The target was a bacterial N-acyl homoserine lactone hydrolase.

Target sequence: MSQSAVKRLYLMQVGSMPQYQIPIVCYLLQTEDGKNILIDSGLPEIIPEEASDFQNGQDVIEQLASIGLKPDDIHIVISTHYDLDHAGRHAAFTKAHYVVQRAHHAVAASNPRFAATRPQWDQPMERIRLVDGDTELLPGLELIETSGHVPGHQSVLVRLPQTGTILLPIDAVPFGEGFTRDAQDDGSPDAAAIRASTVKLLDLAEREQIGWVIFGHDEAQWAGLNKLPEYYE

Starting minibinder sequence: MSLKEFFRRLTPAERKKARRLLWKVLYRPRRAYRRLRALARRVGMSDEEFDYHFGGVFTYGPYPVLREIFSR

Backbone model:
Amino acid sequence: MSQSAVKRLYLMQVGSMPQYQIPIVCYLLQTEDGKNILIDSGLPEIIPEEASDFQNGQDVIEQLASIGLKPDDIHIVISTHYDLDHAGRHAAFTKAHYVVQRAHHAVAASNPRFAATRPQWDQPMERIRLVDGDTELLPGLELIETSGHVPGHQSVLVRLPQTGTILLPIDAVPFGEGFTRDAQDDGSPDAAAIRASTVKLLDLAEREQIGWVIFGHDEAQWAGLNKLPEYYE
Amino acid sequence: MSLKEFFRRLTPAERKKARRLLWKVLYRPRRAYRRLRALARRVGMSDEEFDYHFGGVFTYGPYPVLREIFSR
Repeated sequence: MSQSAVKRLYLMQVGSMPQYQIPIVCYLLQTEDGKNILIDSGLPEIIPEEASDFQNGQDVIEQLASIGLKPDDIHIVISTHYDLDHAGRHAAFTKAHYVVQRAHHAVAASNPRFAATRPQWDQPMERIRLVDGDTELLPGLELIETSGHVPGHQSVLVRLPQTGTILLPIDAVPFGEGFTRDAQDDGSPDAAAIRASTVKLLDLAEREQIGWVIFGHDEAQWAGLNKLPEYYE
Repeated sequence: MSLKEFFRRLTPAERKKARRLLWKVLYRPRRAYRRLRALARRVGMSDEEFDYHFGGVFTYGPYPVLREIFSR
């Protein structure tokens, strides 16, 4: 008897900051009942001049098309947060409901950090599902509140039938070197929140016996991963 | 000292480093901030002036600073 509603995970590298060896990524989940769930949407089509170190690769819409999916086929967009490289194409998915932490959505309205992606995340309220903290979205698909990088950041945990449980920290832990209880305090004003979220994810990984963590900005790890049209199941 | 004058006083190599450090704010904000302050001190920007221009990076990311010095 299956306890997970999720059947497949696709990994997509949609851009990079090549000078800094930082991939820009998003993810597609396919459910047993045929829903398509996107986690983040990459970079904007037109990169602002001040952000020209970001470079688009094959974007999320092009990659979805390569496996026969159109923007209208996306049922849910999970938004981890509204930074430029995560929320850049949300508005393309006009049939989707958007799932985001209430705390993040509230802060984004008045924080210029998220102004460049506002046309992407400022969707009609009837299509936005605001969640409050850790949330089971579907059996085997969990949203984990991991504030620190930004207020109301969320990470994702996915259970796949063959691969098992996968943790996607997103920007709570962007690189594998940071996934340790011995990681140095970076000294930011949010250092306590960043550390608490890192410890939360480490505790989760131990409790759930998660053997696999995919770090969204870790170039060395991503070089060896199966990327769309390949998938994990 | 203005943010544009700060940038103008840096060597080409230092400008490149400053841009790299501004992006590192997204991942290692305090370390990046300390290293940016060292550049600011080298060209004569006071710590008070530095904090006025750069202190927002902890809340807003590097974008306002990048916009001001690279917009044209």

All structures here were modeled, and every binding effect is a prediction drawn from them, not a measurement.

## Trial 1: positions 30 and 63

R to K at position 30 with Y to V at position 63 is worth a look, because it greatly improved predicted binding. In helix 3, binder K30 kept the packing against target D186 and added a hydrogen bond to the target's D185 backbone. In helix 5, the tyrosine had rested on target R113, whereas the smaller valine met target E50, as binder W23 now did too. Either mutation could have driven the gain, and the variant became the working design.

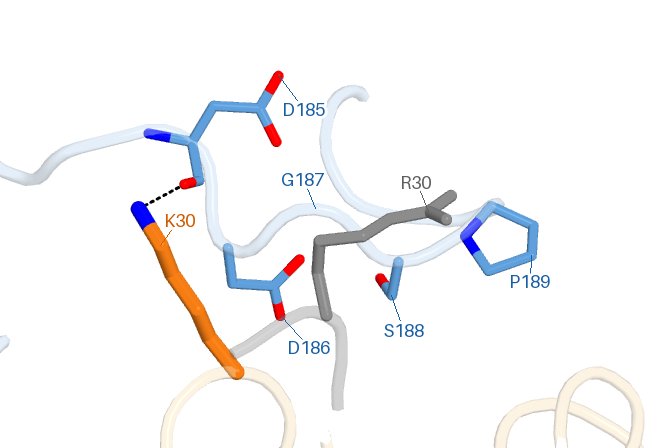
R to K at position 30, with the old side chain gray, the new one orange and target D185, D186 and S188 among the blue residues. In every panel, a dashed line is a polar contact in that particular model; the description keeps to bonds found in a majority of the models.

## Trial 2: positions 30 and 60

Against the working design, the predicted outcome for K to H at position 30 with Y to E at position 60 was a large loss. Binder K30 had engaged target D185 and D186, while Y60 in helix 4 lay against target P112. The variant could not be placed reliably, so the cause remained uncertain, though histidine may have suited those aspartates less than a flexible, positive lysine.

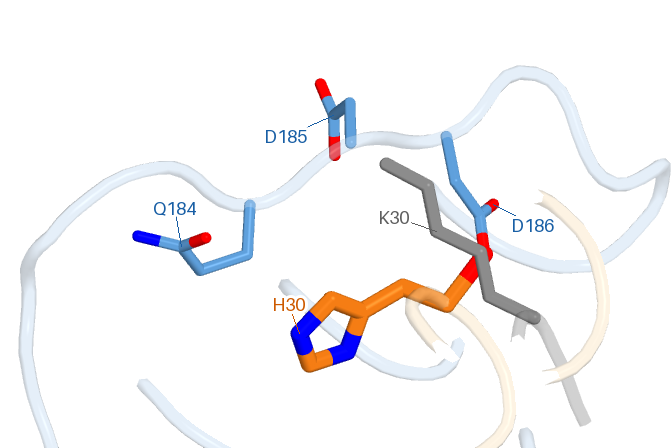
K to H at position 30, beside target Q184, D185 and D186.

## Trial 3: positions 27 and 28

There was reason to expect much weaker binding from Y to N at position 27 with R to F at position 28. Binder Y27 in helix 2 had nestled among target I22, F54, F175 and H217 and hydrogen-bonded to D85. Binder R28, in the following loop, had formed a salt bridge with target E177. No dependable complex emerged, plausibly because asparagine lacked the ring's bulk and phenylalanine the charge.

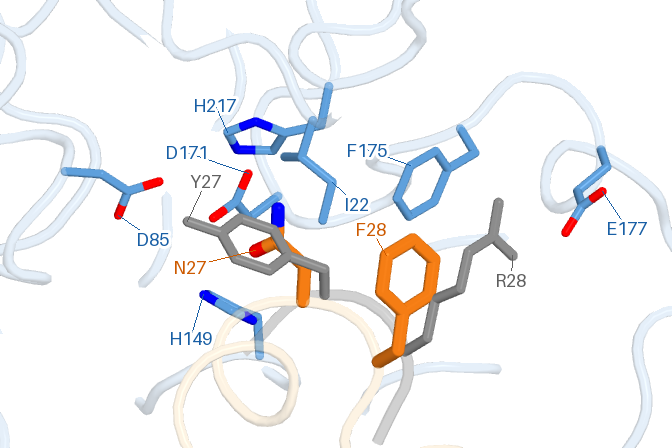
Y to N at position 27 and R to F at position 28, overlaid on the earlier pose near target D85, F175 and E177.

## Trial 4: positions 20 and 29

For R to S at position 20 with P to R at position 29, the consequence was far poorer predicted binding. Binder S20 kept target Y20 but lost the arginine's reach to M17, Q19 and D53. Binder R29 found target F175 and the Y20 backbone, where proline had only grazed D186. The binder shifted and its W23 left target E50 and L84, so the new contacts may have cost a better seating.

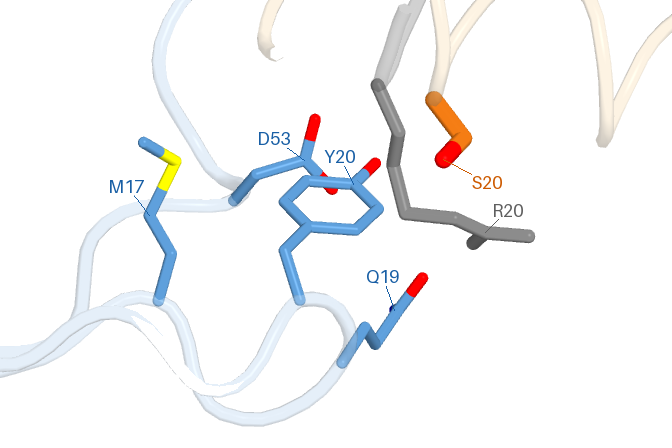
R to S at position 20, with target M17, Q19, Y20 and D53.

## Trial 5: positions 7 and 23

F to Y at position 7 with W to R at position 23 merits attention because it severely impaired predicted binding. Binder F7 in helix 1 had made no lasting target contact, whereas W23 in helix 2 had pressed against target M17, E50, A51, F54 and L84. Putting a charge into that largely nonpolar patch seemed the likelier cause, although the variant's placement was too uncertain to show it.

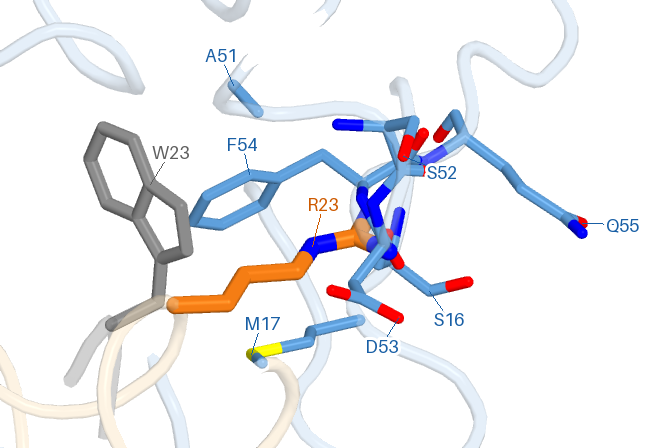
W to R at position 23, overlaid on the earlier pose near target M17, A51 and F54.

## Trial 6: positions 24 and 31

The computed outcome for K to L at position 24 with R to K at position 31 was a large gain over the working design. Binder L24 lay against target Y20 as lysine had, perhaps offering the ring a better nonpolar partner. Binder K31 gave up the arginine's salt bridge to target E177. Meanwhile binder L26, Y27 and P29 picked up target R113, M17 and S188, respectively. Both mutations were carried forward.

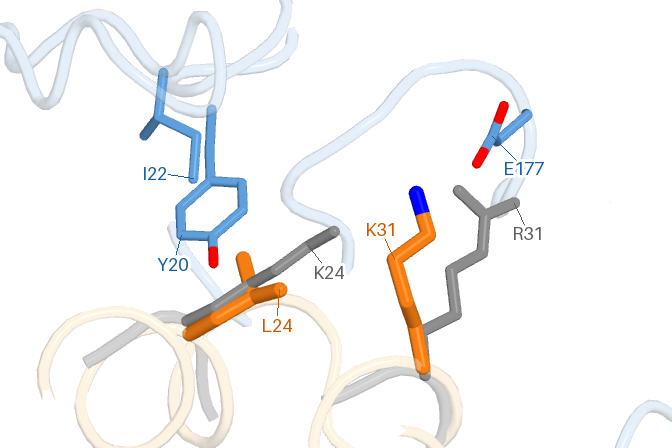
K to L at position 24 and R to K at position 31, with target Y20, I22 and E177.

## Trial 7: positions 24 and 26

L to F at position 24 with L to Q at position 26 was expected to make binding much weaker. These helix 2 leucines had touched target Y20 and R113, respectively, and the binder's L26 backbone had hydrogen-bonded to target H149. Extra bulk at one site or polarity at the other may have spoiled the fit, but there was no trustworthy pose to tell which.

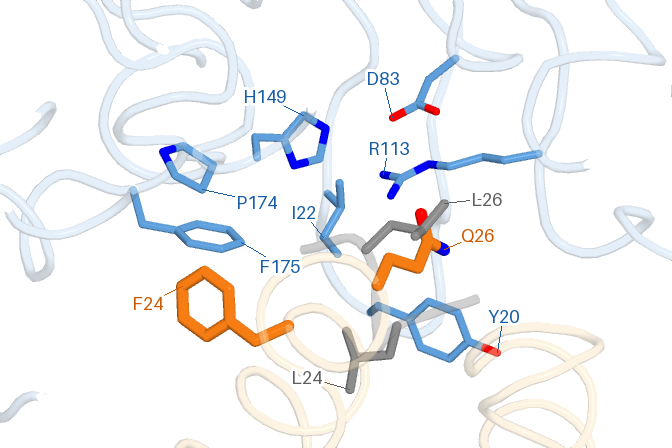
L to F at position 24 and L to Q at position 26, near target Y20, R113 and H149.

## Trial 8: positions 24 and 64

With L to R at position 24 and P to F at position 64, predicted binding worsened sharply. Binder R24 still met target Y20, but F64 in helix 5 lost the proline's contact with target P112. Binder Y27 also parted from target M17, and binder F58 from target D190. Touching Y20 was apparently not enough, and replacing the rigid proline may have disturbed the neighboring helix.

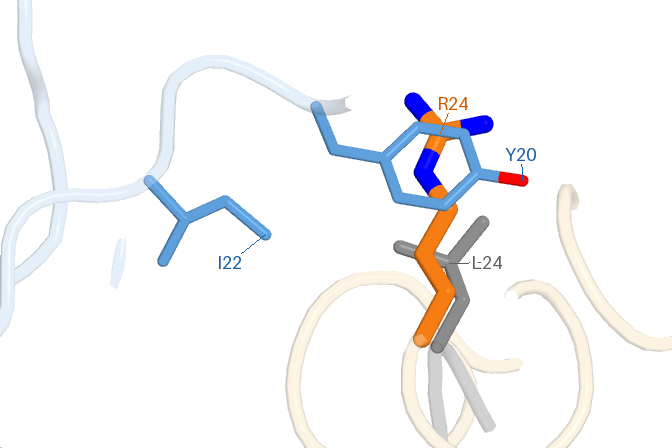
L to R at position 24, beside target Y20 and I22.

## Trial 9: positions 20 and 29

R to K at position 20 with P to D at position 29 deserves a look, because it greatly weakened modeled binding. Binder K20 lost the salt bridge to target D53 and retained only Y20. Binder P29 had sat against target D186 and S188, whereas aspartate brought a negative charge close to target E177, probably causing repulsion. As in trial 4, binder W23 slipped off target E50 and L84.

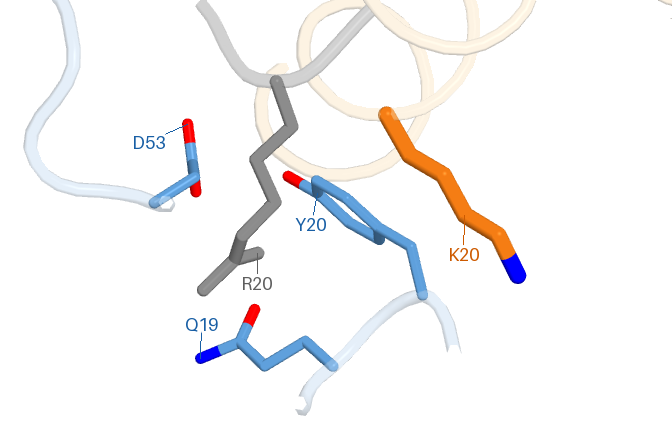
R to K at position 20, with target Q19, Y20 and D53.

## Trial 10: positions 24 and 58

Relative to the working design, L to K at position 24 with F to V at position 58 came out as a predicted loss. Binder K24 stayed on target Y20. In helix 4, V58 kept target S188, P189 and the backbone hydrogen bond to R113, but no longer reached H149 or D190. The packing gained in trial 6 also vanished as lysine returned, suggesting that both mutations contributed.

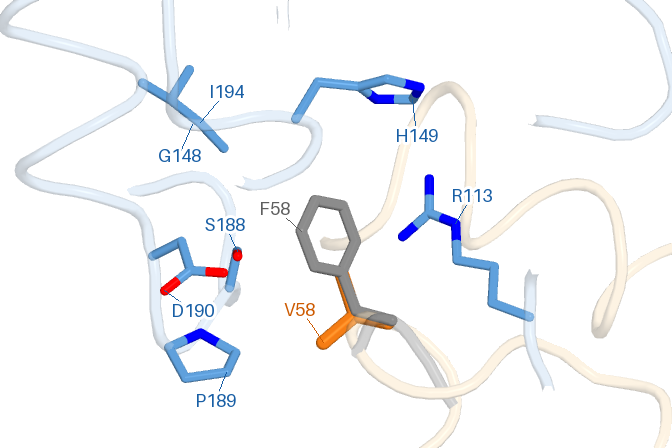
F to V at position 58, among target H149, S188, P189 and D190.

## Trial 11: positions 20 and 23

There was reason to expect weaker binding from R to K at position 20 with W to F at position 23. Binder K20 traded the salt bridge with target D53 for a hydrogen bond to target Q19. Binder F23 still occupied the patch around target A51 and F54 but missed L84. Lacking tryptophan's ring NH, it also lost the hydrogen bond to the target's E50 backbone, a likely part of the cost.

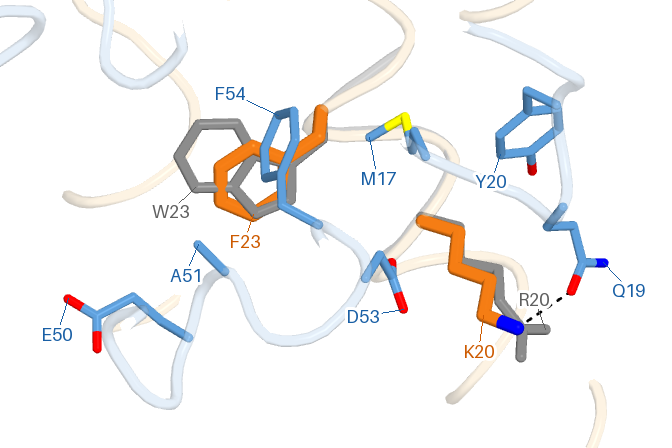
W to F at position 23 and R to K at position 20, near target Q19, E50, D53 and F54.

## Trial 12: positions 26 and 28

The consequence of L to K at position 26 with R to E at position 28 was a steep fall in predicted binding. Binder K26 left target R113 and formed salt bridges with D83 and D85, and the binder moved. Binder E28 lost target F175 and E177. The new ion pairs may not have repaid the cost of stripping water from lysine and reversing a charge that had complemented E177.

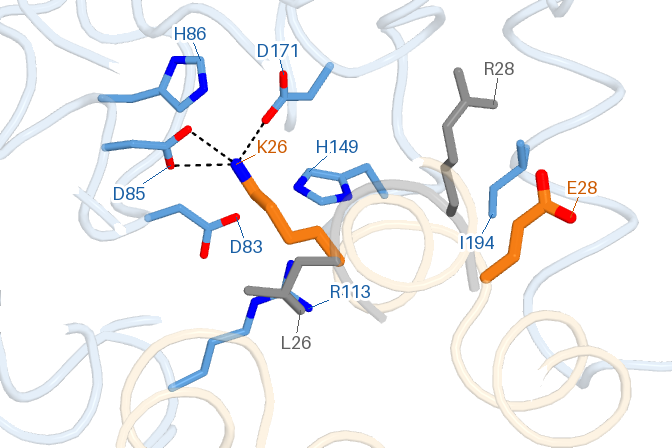
L to K at position 26 and R to E at position 28, with target D83, D85, R113 and H149.

## Trial 13: positions 23 and 59

W to R at position 23 with T to P at position 59 is worth noting because it badly impaired predicted binding. The binder again gave up the ring that had lain on target F54 and L84. Its T59 backbone had hydrogen-bonded to target N111, and proline could have distorted that part of helix 4. Without a reliable complex, both explanations stayed tentative.

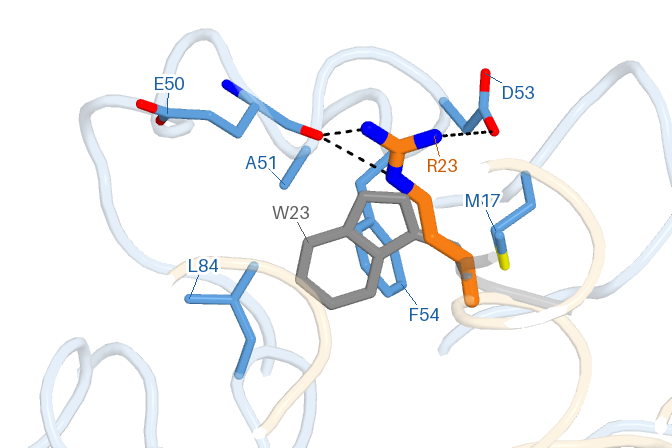
W to R at position 23, among target E50, A51, F54 and L84.

## Trial 14: positions 24 and 61

The modeled outcome for L to A at position 24 with G to Y at position 61 was a large loss against the working design. Binder L24 had covered target Y20, while the loop residue G61 only brushed target R113. Alanine offered less surface, and tyrosine may have crowded or strained the loop, but no convincing pose was available to settle it.

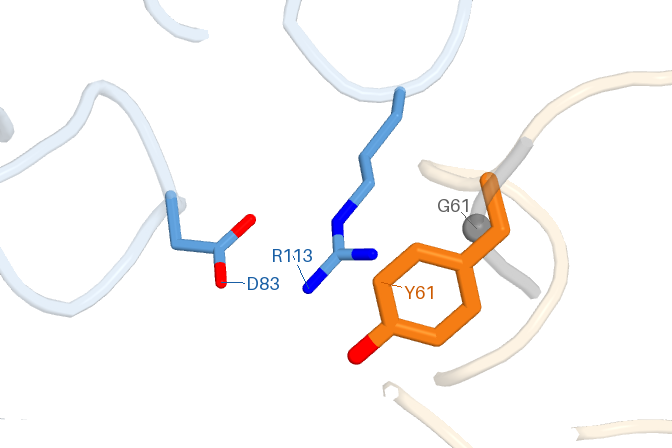
G to Y at position 61, near target D83 and R113.

## Trial 15: positions 23 and 28

Much weaker binding was expected from W to F at position 23 with R to E at position 28. Binder W23 had donated a hydrogen bond to the target's E50 backbone, and binder R28 had paired with target E177. Neither replacement could do the same job, which may explain why the variant found no well-defined placement.

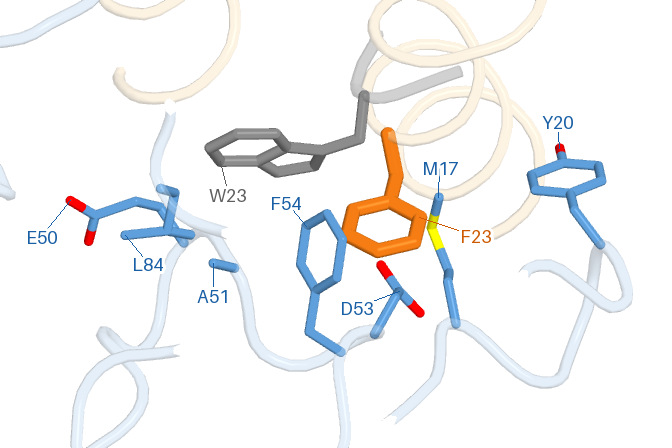
W to F at position 23, overlaid on the earlier pose near target E50, F54 and L84.

## Trial 16: positions 28 and 58

For R to S at position 28 with F to I at position 58, predicted binding worsened. Binder S28 scarcely reached target F175 and made no salt bridge to E177. Binder I58 preserved the backbone hydrogen bond to target R113 and the packing on S188, but lost H149, P189 and D190. Like valine, isoleucine seemed a poor substitute for the broad ring.

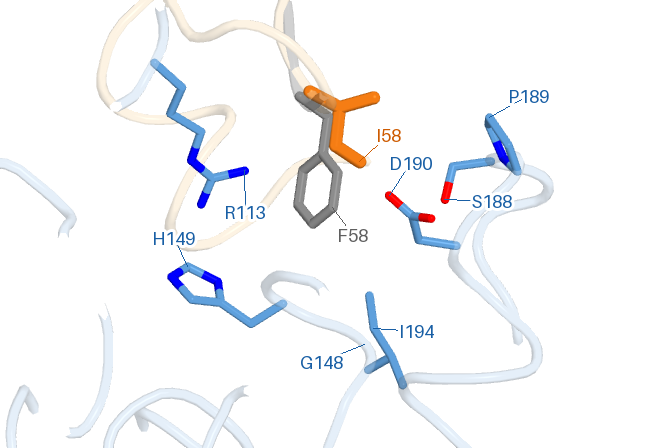
F to I at position 58, among target R113, H149, S188 and P189.

## Trial 17: positions 23 and 30

W to F at position 23 with K to Y at position 30 merits a look, because it greatly reduced predicted binding. Binder F23 settled against target M17, Y20 and D53, away from the tryptophan's site at E50, A51, F54 and L84. Binder Y30 reached target Q184, A191 and I194 but lost the backbone pairing with D186. Its wider reach apparently did not make up for the displaced contacts.

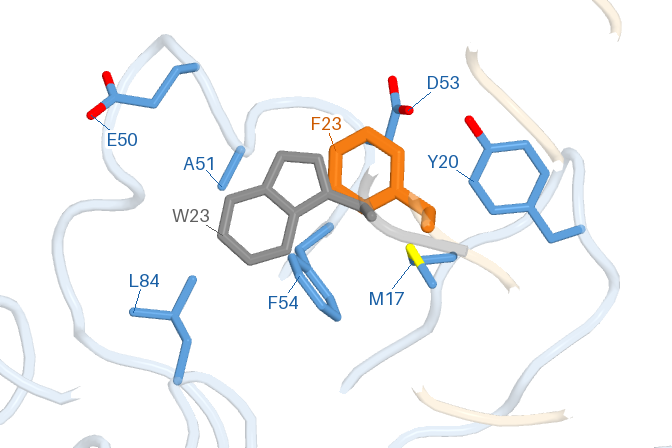
W to F at position 23, with target M17, Y20, D53 and F54.

## Trial 18: positions 20 and 70

Compared with the working design, the predicted outcome for R to A at position 20 with F to L at position 70 was a gain. Binder A20 lost target Q19 and the D53 salt bridge but kept target Y20, which binder L21 now also touched. Binder R19 exchanged its own bridge to D53 for hydrogen bonds to target S52 and the E49 backbone. In helix 5, L70 met target E50, where phenylalanine had made no consistent contact. Either the rearrangement or the added packing could have helped, and both mutations were kept.

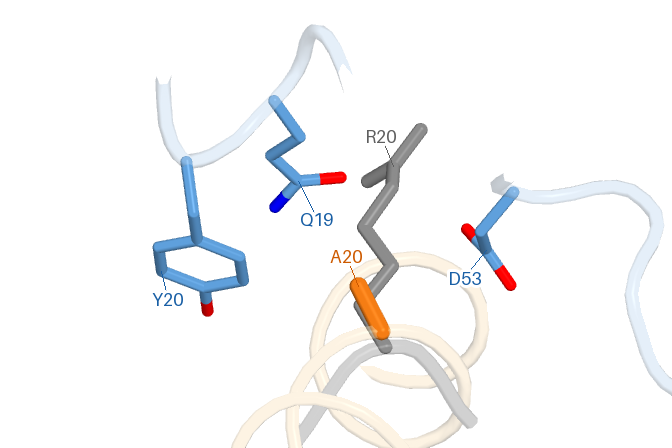
R to A at position 20, beside target Q19, Y20 and D53.

## What the target wanted from a binder

The best design combined the mutations of trials 1, 6 and 18, and so carried A20, L24, K30, K31, V63 and L70. Its predicted binding was far better than the start's, and its interface was modeled with confidence.

Final sequence: MSLKEFFRRLTPAERKKARALLWLVLYRPKKAYRRLRALARRVGMSDEEFDYHFGGVFTYGPVPVLREILSR

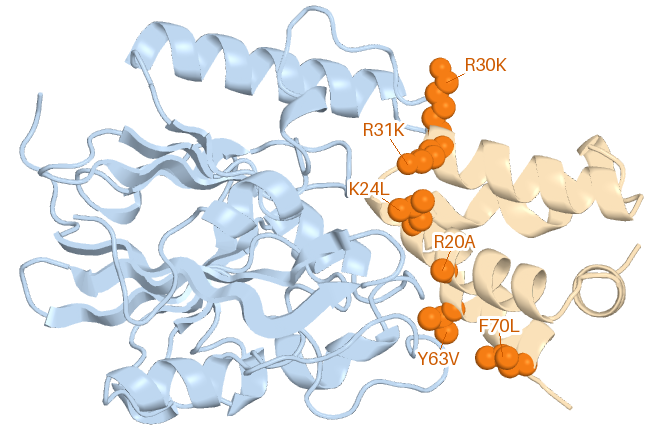
The final complex, with the target pale blue, the binder pale orange and side chains that differ from the start as orange spheres.

Because mutations came in pairs, preferences at single positions remained inferences. In binder helix 2, the predictions favored tryptophan at 23 for nonpolar packing and a hydrogen bond to the target's E50 backbone, leucines at 24 and 26 against target Y20 and R113, and tyrosine at 27 reaching target D85. Just beyond, they favored a positive arginine at 28 facing target E177, with proline at 29 and lysine at 30 along target D186.

In helix 4, they favored an aromatic ring at 58 spanning target H149 and P189, with binder T59 and Y60 retained along target N111 to R113. In helix 5, they favored aliphatic side chains at 63 and 70 beside target E50, and proline at 64. The salt bridges from binder positions 20 and 31 appeared dispensable.

The predictions disfavored variants with charge at 23, 24 or 26, acidic residues at 28 or 29 near target E177, or smaller side chains at 23, 27 or 58. They also went against variants that gained new contacts while shifting the binder out of its established pose.